Shaping a nanobody against a spore coat protein U/FanG domain

An arginine projects from a loop of the target, a Spore coat protein U/FanG domain-containing protein from Amnimonas aquatica, near strands that expose valine and isoleucine side chains. The binder is a nanobody of 122 residues. All structures and outcomes here are predictions from a model, untested by experiment.

Target sequence: MVDAVVTPNCSISADTLDFGTVTALDREVDGIGRIASTCTRNAAYQISLDNGRYADGNARRMASGNSRVRYELYRDAARSQRWGMRASGEAVTGTGNGQAILTTIYGRVPVQSGMTVGSYADTVVAIISF

Starting nanobody: QVQLVESGGGSAQPGGSLRLSCAVSGSTSGIFVYGWFRQAPGKQRELVARIRSDDGSTNYADSVKGRFTISRDNGWNTVYLQSNSLKPEDSAVYYCNVLKYIGNGSLAIEYWGQGTQVTVSS

Backbone model:
Amino acid sequence: MVDAVVTPNCSISADTLDFGTVTALDREVDGIGRIASTCTRNAAYQISLDNGRYADGNARRMASGNSRVRYELYRDAARSQRWGMRASGEAVTGTGNGQAILTTIYGRVPVQSGMTVGSYADTVVAIISF
Amino acid sequence: QVQLVESGGGSAQPGGSLRLSCAVSGSTSGIFVYGWFRQAPGKQRELVARIRSDDGSTNYADSVKGRFTISRDNGWNTVYLQSNSLKPEDSAVYYCNVLKYIGNGSLAIEYWGQGTQVTVSS
Repeated sequence: MVDAVVTPNCSISADTLDFGTVTALDREVDGIGRIASTCTRNAAYQISLDNGRYADGNARRMASGNSRVRYELYRDAARSQRWGMRASGEAVTGTGNGQAILTTIYGRVPVQSGMTVGSYADTVVAIISF
Repeated sequence: QVQLVESGGGSAQPGGSLRLSCAVSGSTSGIFVYGWFRQAPGKQRELVARIRSDDGSTNYADSVKGRFTISRDNGWNTVYLQSNSLKPEDSAVYYCNVLKYIGNGSLAIEYWGQGTQVTVSS
């Protein structure tokens, strides 16, 4: 008898989610990004997003020099379900089909004040769990 | 593979202190974040503290700021959580967690310890 073990895996690529240059935030700014994932057929998986490089606690922030702008990432278009860690119930779940699957990241920069004009960015890392 | 073993849990009185340790071993190249999470009965697991390996920067949940301190030894073989001014609300199972890159730095995998119980008397 010949036995083999097939280990689930994924490859992931993601678009940059760009909210643009922040000058004043007297209104919410919404954006979208996409993750393309290709995972082993029939492999159940979860994708978490970490809080990013400039977070304060669980609160995500983008940076421009020493300045910070709060933002958040969501799993749904209504932006009611935060996309965060699996351990907190905030991951996206899926099942691989061996082909690329696009998952939308919904972003929001809420109304806030006190920020400097600039290009704000953060780096968020996707975490795969099987 | 990465192995994480927590220790230092136990019982404390309100206002007391405990120091939790997480021994990190195995294929540790590429770990970029070490962290502590906790889970009380009936609640979701929540972030307590994390520390980044590249610049040593730390981040804490609001509920523990000023009371808990995350630290590590020079080799990142052990990560600590110094838990001071403990409250009954801090009672939970505490888990060590690491994030390790797999690829060009846009994808990671996470590893968890088995947890250590902290019980603070009411």

Numbering runs sequentially along each chain and follows no antibody scheme. At the start, the binder's CDR2 faces the loop carrying that arginine, R53, while CDR3 lies along target residues A126 to S129, with binder A108 pairing backbone to backbone. Each round edits the template, the best design so far.

The first round makes L107I in CDR3, where leucine rests against target I12, A126 and I128. Predicted binding is much weaker. The model cannot place the variant reliably; isoleucine branches closer to the backbone and may fit these strands poorly.

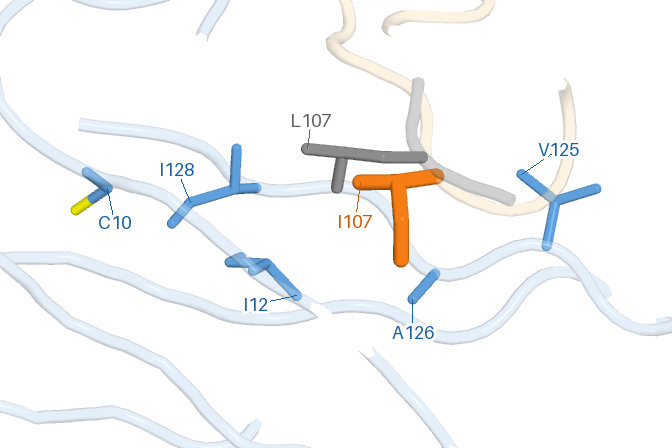
L107I near target I12, A126 and I128, with the old side chain gray, the new one orange and target residues blue. Here and below, any dashes link polar atoms that lie close in one sampled model; the text counts only contacts that most of the models share.

Round two tries D54V in CDR2, replacing an aspartate that forms a salt bridge with target R53. The variant scores far below the template. No dependable pose emerges, plausibly because valine offers the arginine no countercharge.

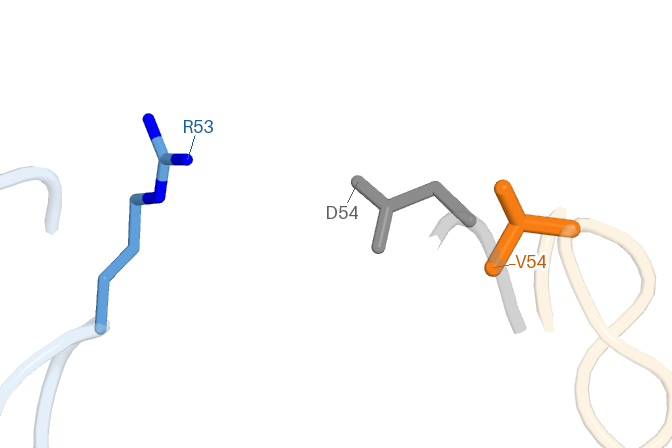
D54V beside target R53.

In round three, T28I changes a CDR1 threonine that has no lasting contact with the target. This design is more likely to bind, by the model, and becomes the template. Isoleucine makes no lasting contact either, so the interface does not explain the gain.

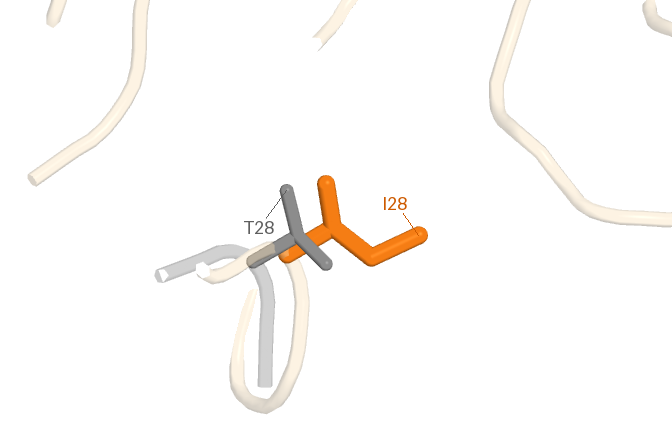
T28I, with no target residue close enough to draw.

Round four introduces N59S in CDR2. The asparagine lies against target D56 and G57 and hydrogen bonds to the G57 backbone. A much weaker binder is expected. Its placement is uncertain, and serine may be too short to keep that bond.

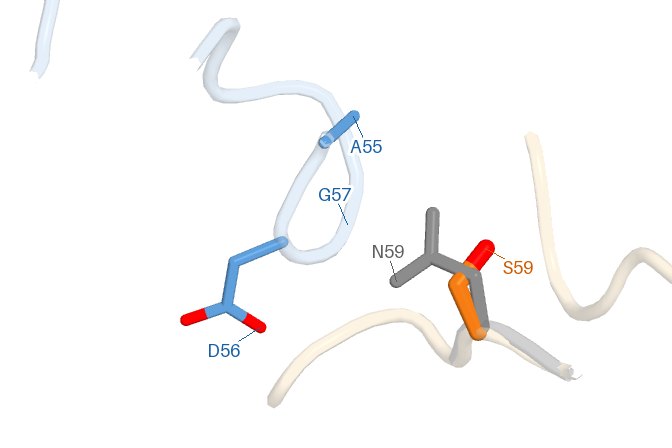
N59S near target A55, D56 and G57, with the variant laid onto the earlier design's pose.

L99E, in round five, alters a CDR3 leucine that leans on target I127. Predicted binding is about the same, and the template stays. The glutamate still meets I127 but also presses against the like-charged target D50. Binder R50 gains a salt bridge to D50 and loses its hydrogen bond to the target G52 backbone, while binder E110 loses its bond to target S129. Gains and losses may roughly cancel.

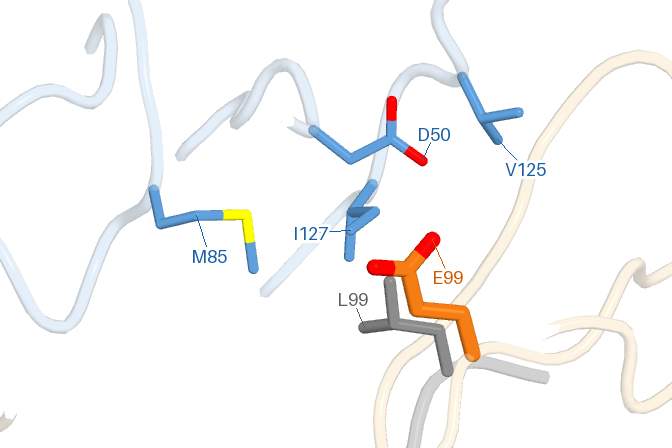
L99E among target D50, M85, V125 and I127.

Round six combines S106G and L107R. The serine only grazes target I12, whereas the leucine sits against I12, A126 and I128. By the model, the pair is far less likely to bind. There is no trustworthy pose to inspect. A charge on this nonpolar patch could be costly, as could glycine's flexibility, but the effects cannot be separated.

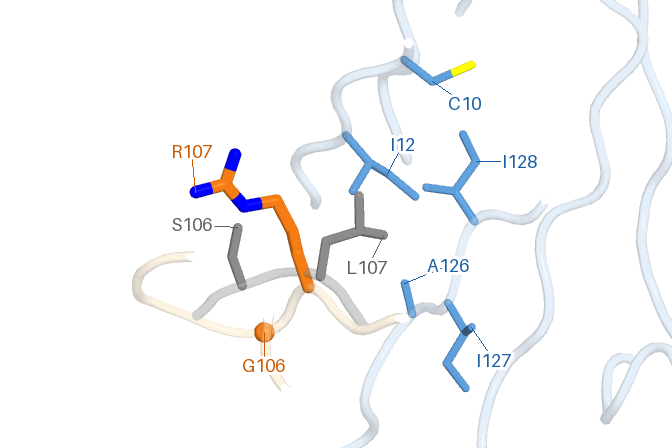
S106G and L107R near target C10, I12 and A126 to I128.

Round seven, L107F, puts an aromatic ring in place of the same leucine on target I12, A126 and I128. It scores far below the template. The model settles on no clear arrangement, suggesting that hydrophobic bulk alone is not enough here.

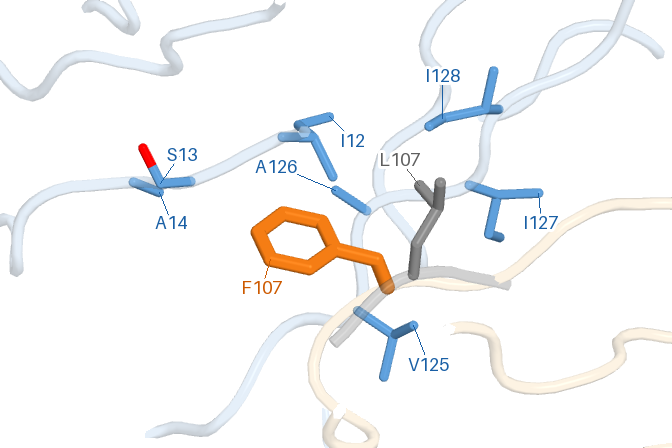
L107F near target I12 to A14 and V125 to I128.

Y101S follows in round eight, replacing a CDR3 tyrosine that covers target V125. Predicted binding weakens sharply. The complex is no longer modelled with confidence, perhaps because serine is too small to shield the valine.

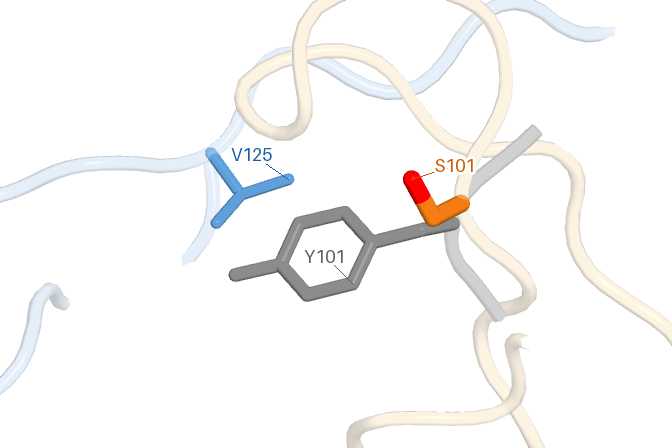
Y101S beside target V125.

Round nine tests N59G, removing the side chain that touches target D56 and G57 and bonds to the latter's backbone. The result is expected to be a far weaker binder. Again the pose is unresolved. Glycine, like serine, lacks the amide that presumably secures this loop.

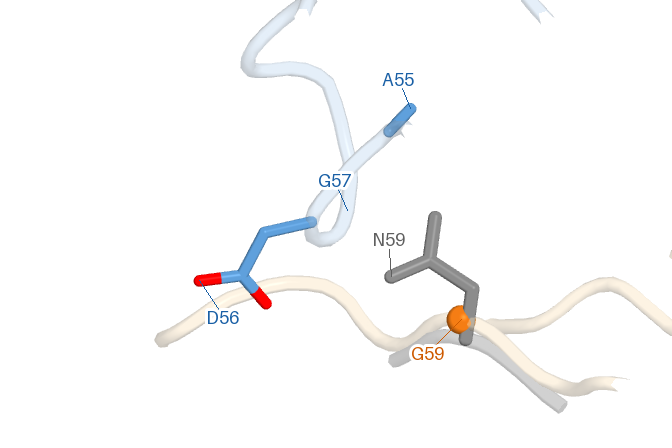
N59G near target A55, D56 and G57.

Round ten pairs R50S with N59I in CDR2. The original residues hydrogen bond to the target backbone at G52 and G57, respectively, and N59 also touches D56. The model finds binding much less likely. It offers no reliable pose. Serine lacks arginine's reach and isoleucine's side chain cannot hydrogen bond, though neither edit can be blamed individually.

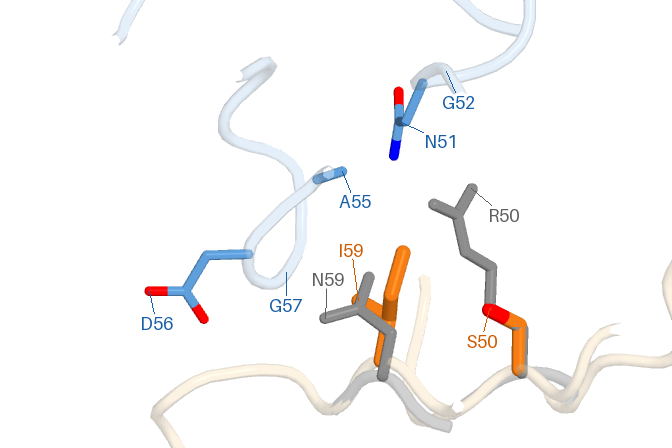
R50S and N59I near target N51, G52 and A55 to G57, with the variant laid onto the earlier design's pose.

In round eleven, F32Y modifies a CDR1 phenylalanine in contact with target V125. Predicted binding is stronger, and the edit joins T28I in the template. The ring stays on V125 while the new hydroxyl hydrogen bonds to target D50. The likely advantage is a polar partner gained with no loss of packing.

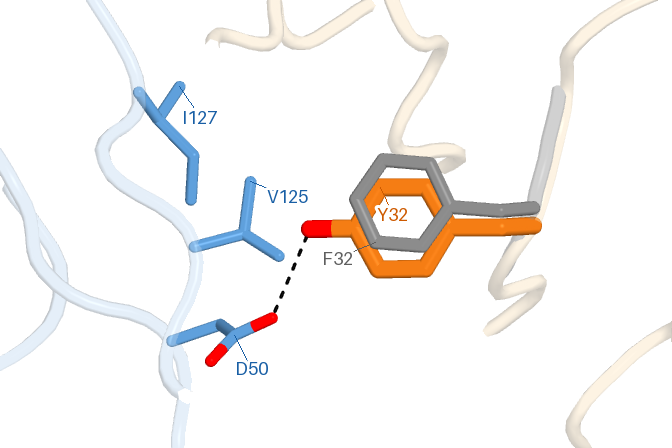
F32Y among target D50, V125 and I127.

Round twelve makes L107Y and I109V together. The leucine contacts target I12, A126 and I128, and the isoleucine merely brushes I127 and I128. This design scores above the template and replaces it. Y107 retains the leucine's contacts, extends to target S11 and hydrogen bonds to the target C10 backbone; V109 remains marginal. A ring with a polar tip may suit this spot better than phenylalanine does, but neither edit is isolated, and the template has also gained F32Y since that comparison.

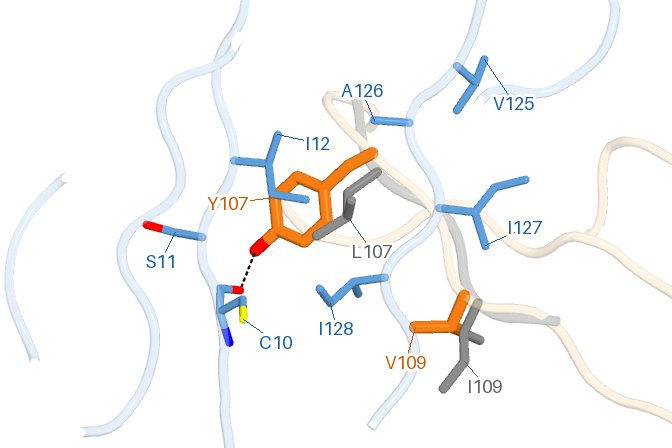
L107Y and I109V near target C10 to I12 and V125 to I128.

R52N, in round thirteen, replaces a CDR2 arginine that lies against target R53 despite their shared charge. A much weaker binder is predicted. The asparagine scarcely reaches R53. Arginines can stack their flat guanidinium groups, and such packing may outweigh the repulsion, especially with binder D54 and D55 nearby.

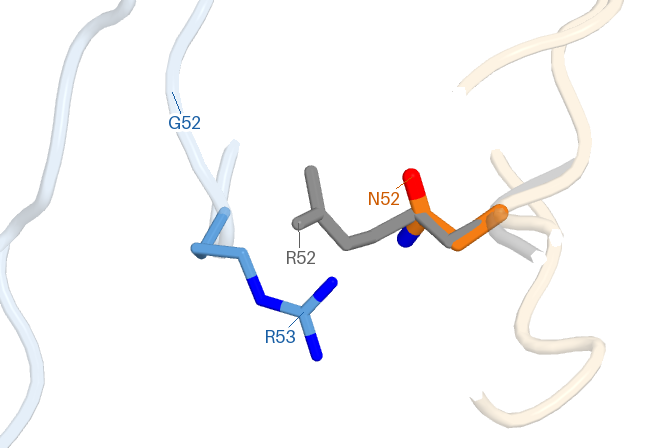
R52N near target G52 and R53.

Round fourteen tries Y107H. The tyrosine bonds to the target C10 backbone and contacts S11, I12, A126 and I128. The variant scores about level with the template, which is retained. Histidine keeps only the contacts with I12 and A126, so the C10 bond appears dispensable. A ring with some polarity may be sufficient, although the contacts do not explain why the losses cost so little.

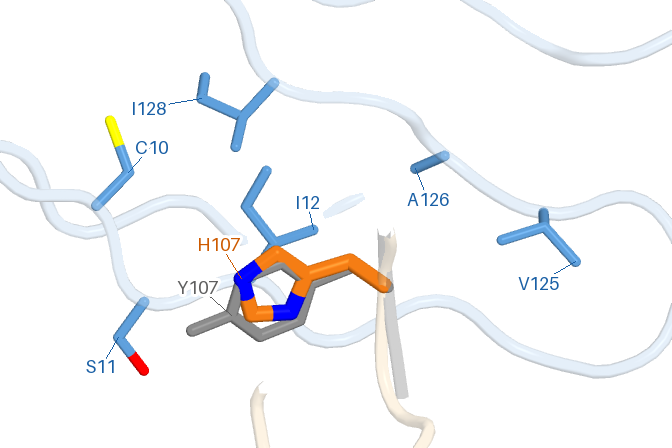
Y107H near target C10 to I12, V125, A126 and I128.

Round fifteen combines R52P and D55E. The arginine rests against target R53, and the aspartate forms a salt bridge with it. Predicted binding is far weaker. Neither replacement keeps a stable target contact, and the backbone hydrogen bond between binder Y60 and target G57 disappears. Proline may distort CDR2, and the longer glutamate may misplace its charge, but their contributions are not distinguished.

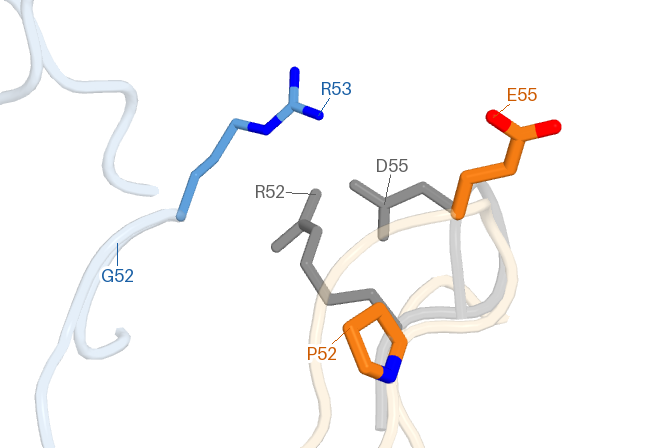
R52P and D55E near target G52 and R53.

The best design overall comes from round twelve and carries T28I, F32Y, L107Y and I109V. It has a confidently modelled interface and is expected to be a much stronger binder than the starting nanobody.

Final nanobody: QVQLVESGGGSAQPGGSLRLSCAVSGSISGIYVYGWFRQAPGKQRELVARIRSDDGSTNYADSVKGRFTISRDNGWNTVYLQSNSLKPEDSAVYYCNVLKYIGNGSYAVEYWGQGTQVTVSS

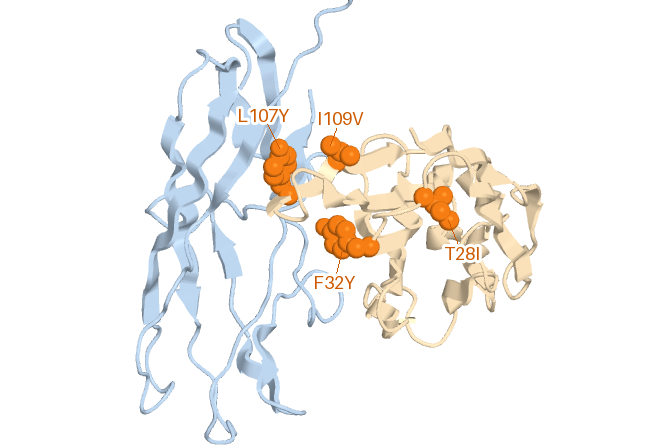
The final complex, with the target pale blue, the binder pale orange and side chains that differ from the start as orange spheres.

Along the target's strands, the predictions favor tyrosines at binder positions 32 and 101 to cover V125, with Y32 also reaching target D50. Over target I12 and A126, they favor tyrosine or histidine at binder position 107, both tried only alongside V109. Leucine serves there too, whereas isoleucine, phenylalanine and arginine (with S106G) fare badly in earlier templates. Binder position 99 accepts leucine or glutamate, and I28 is favored for no evident reason. The final model also retains A108's backbone pairing, the salt bridges from binder E110 and K65 to target R86 and D56, and framework contacts with target A87 and S88, though none of these binder residues is edited.

At the target's loop, the predictions favor keeping binder R52, D54 and D55 around R53, and binder R50 and N59 against the backbone, with the evidence for R50 and D55 coming only from paired edits. They argue against shrinking binder N59 or Y101, removing the charge of D54, or replacing R52 simply because it faces another arginine.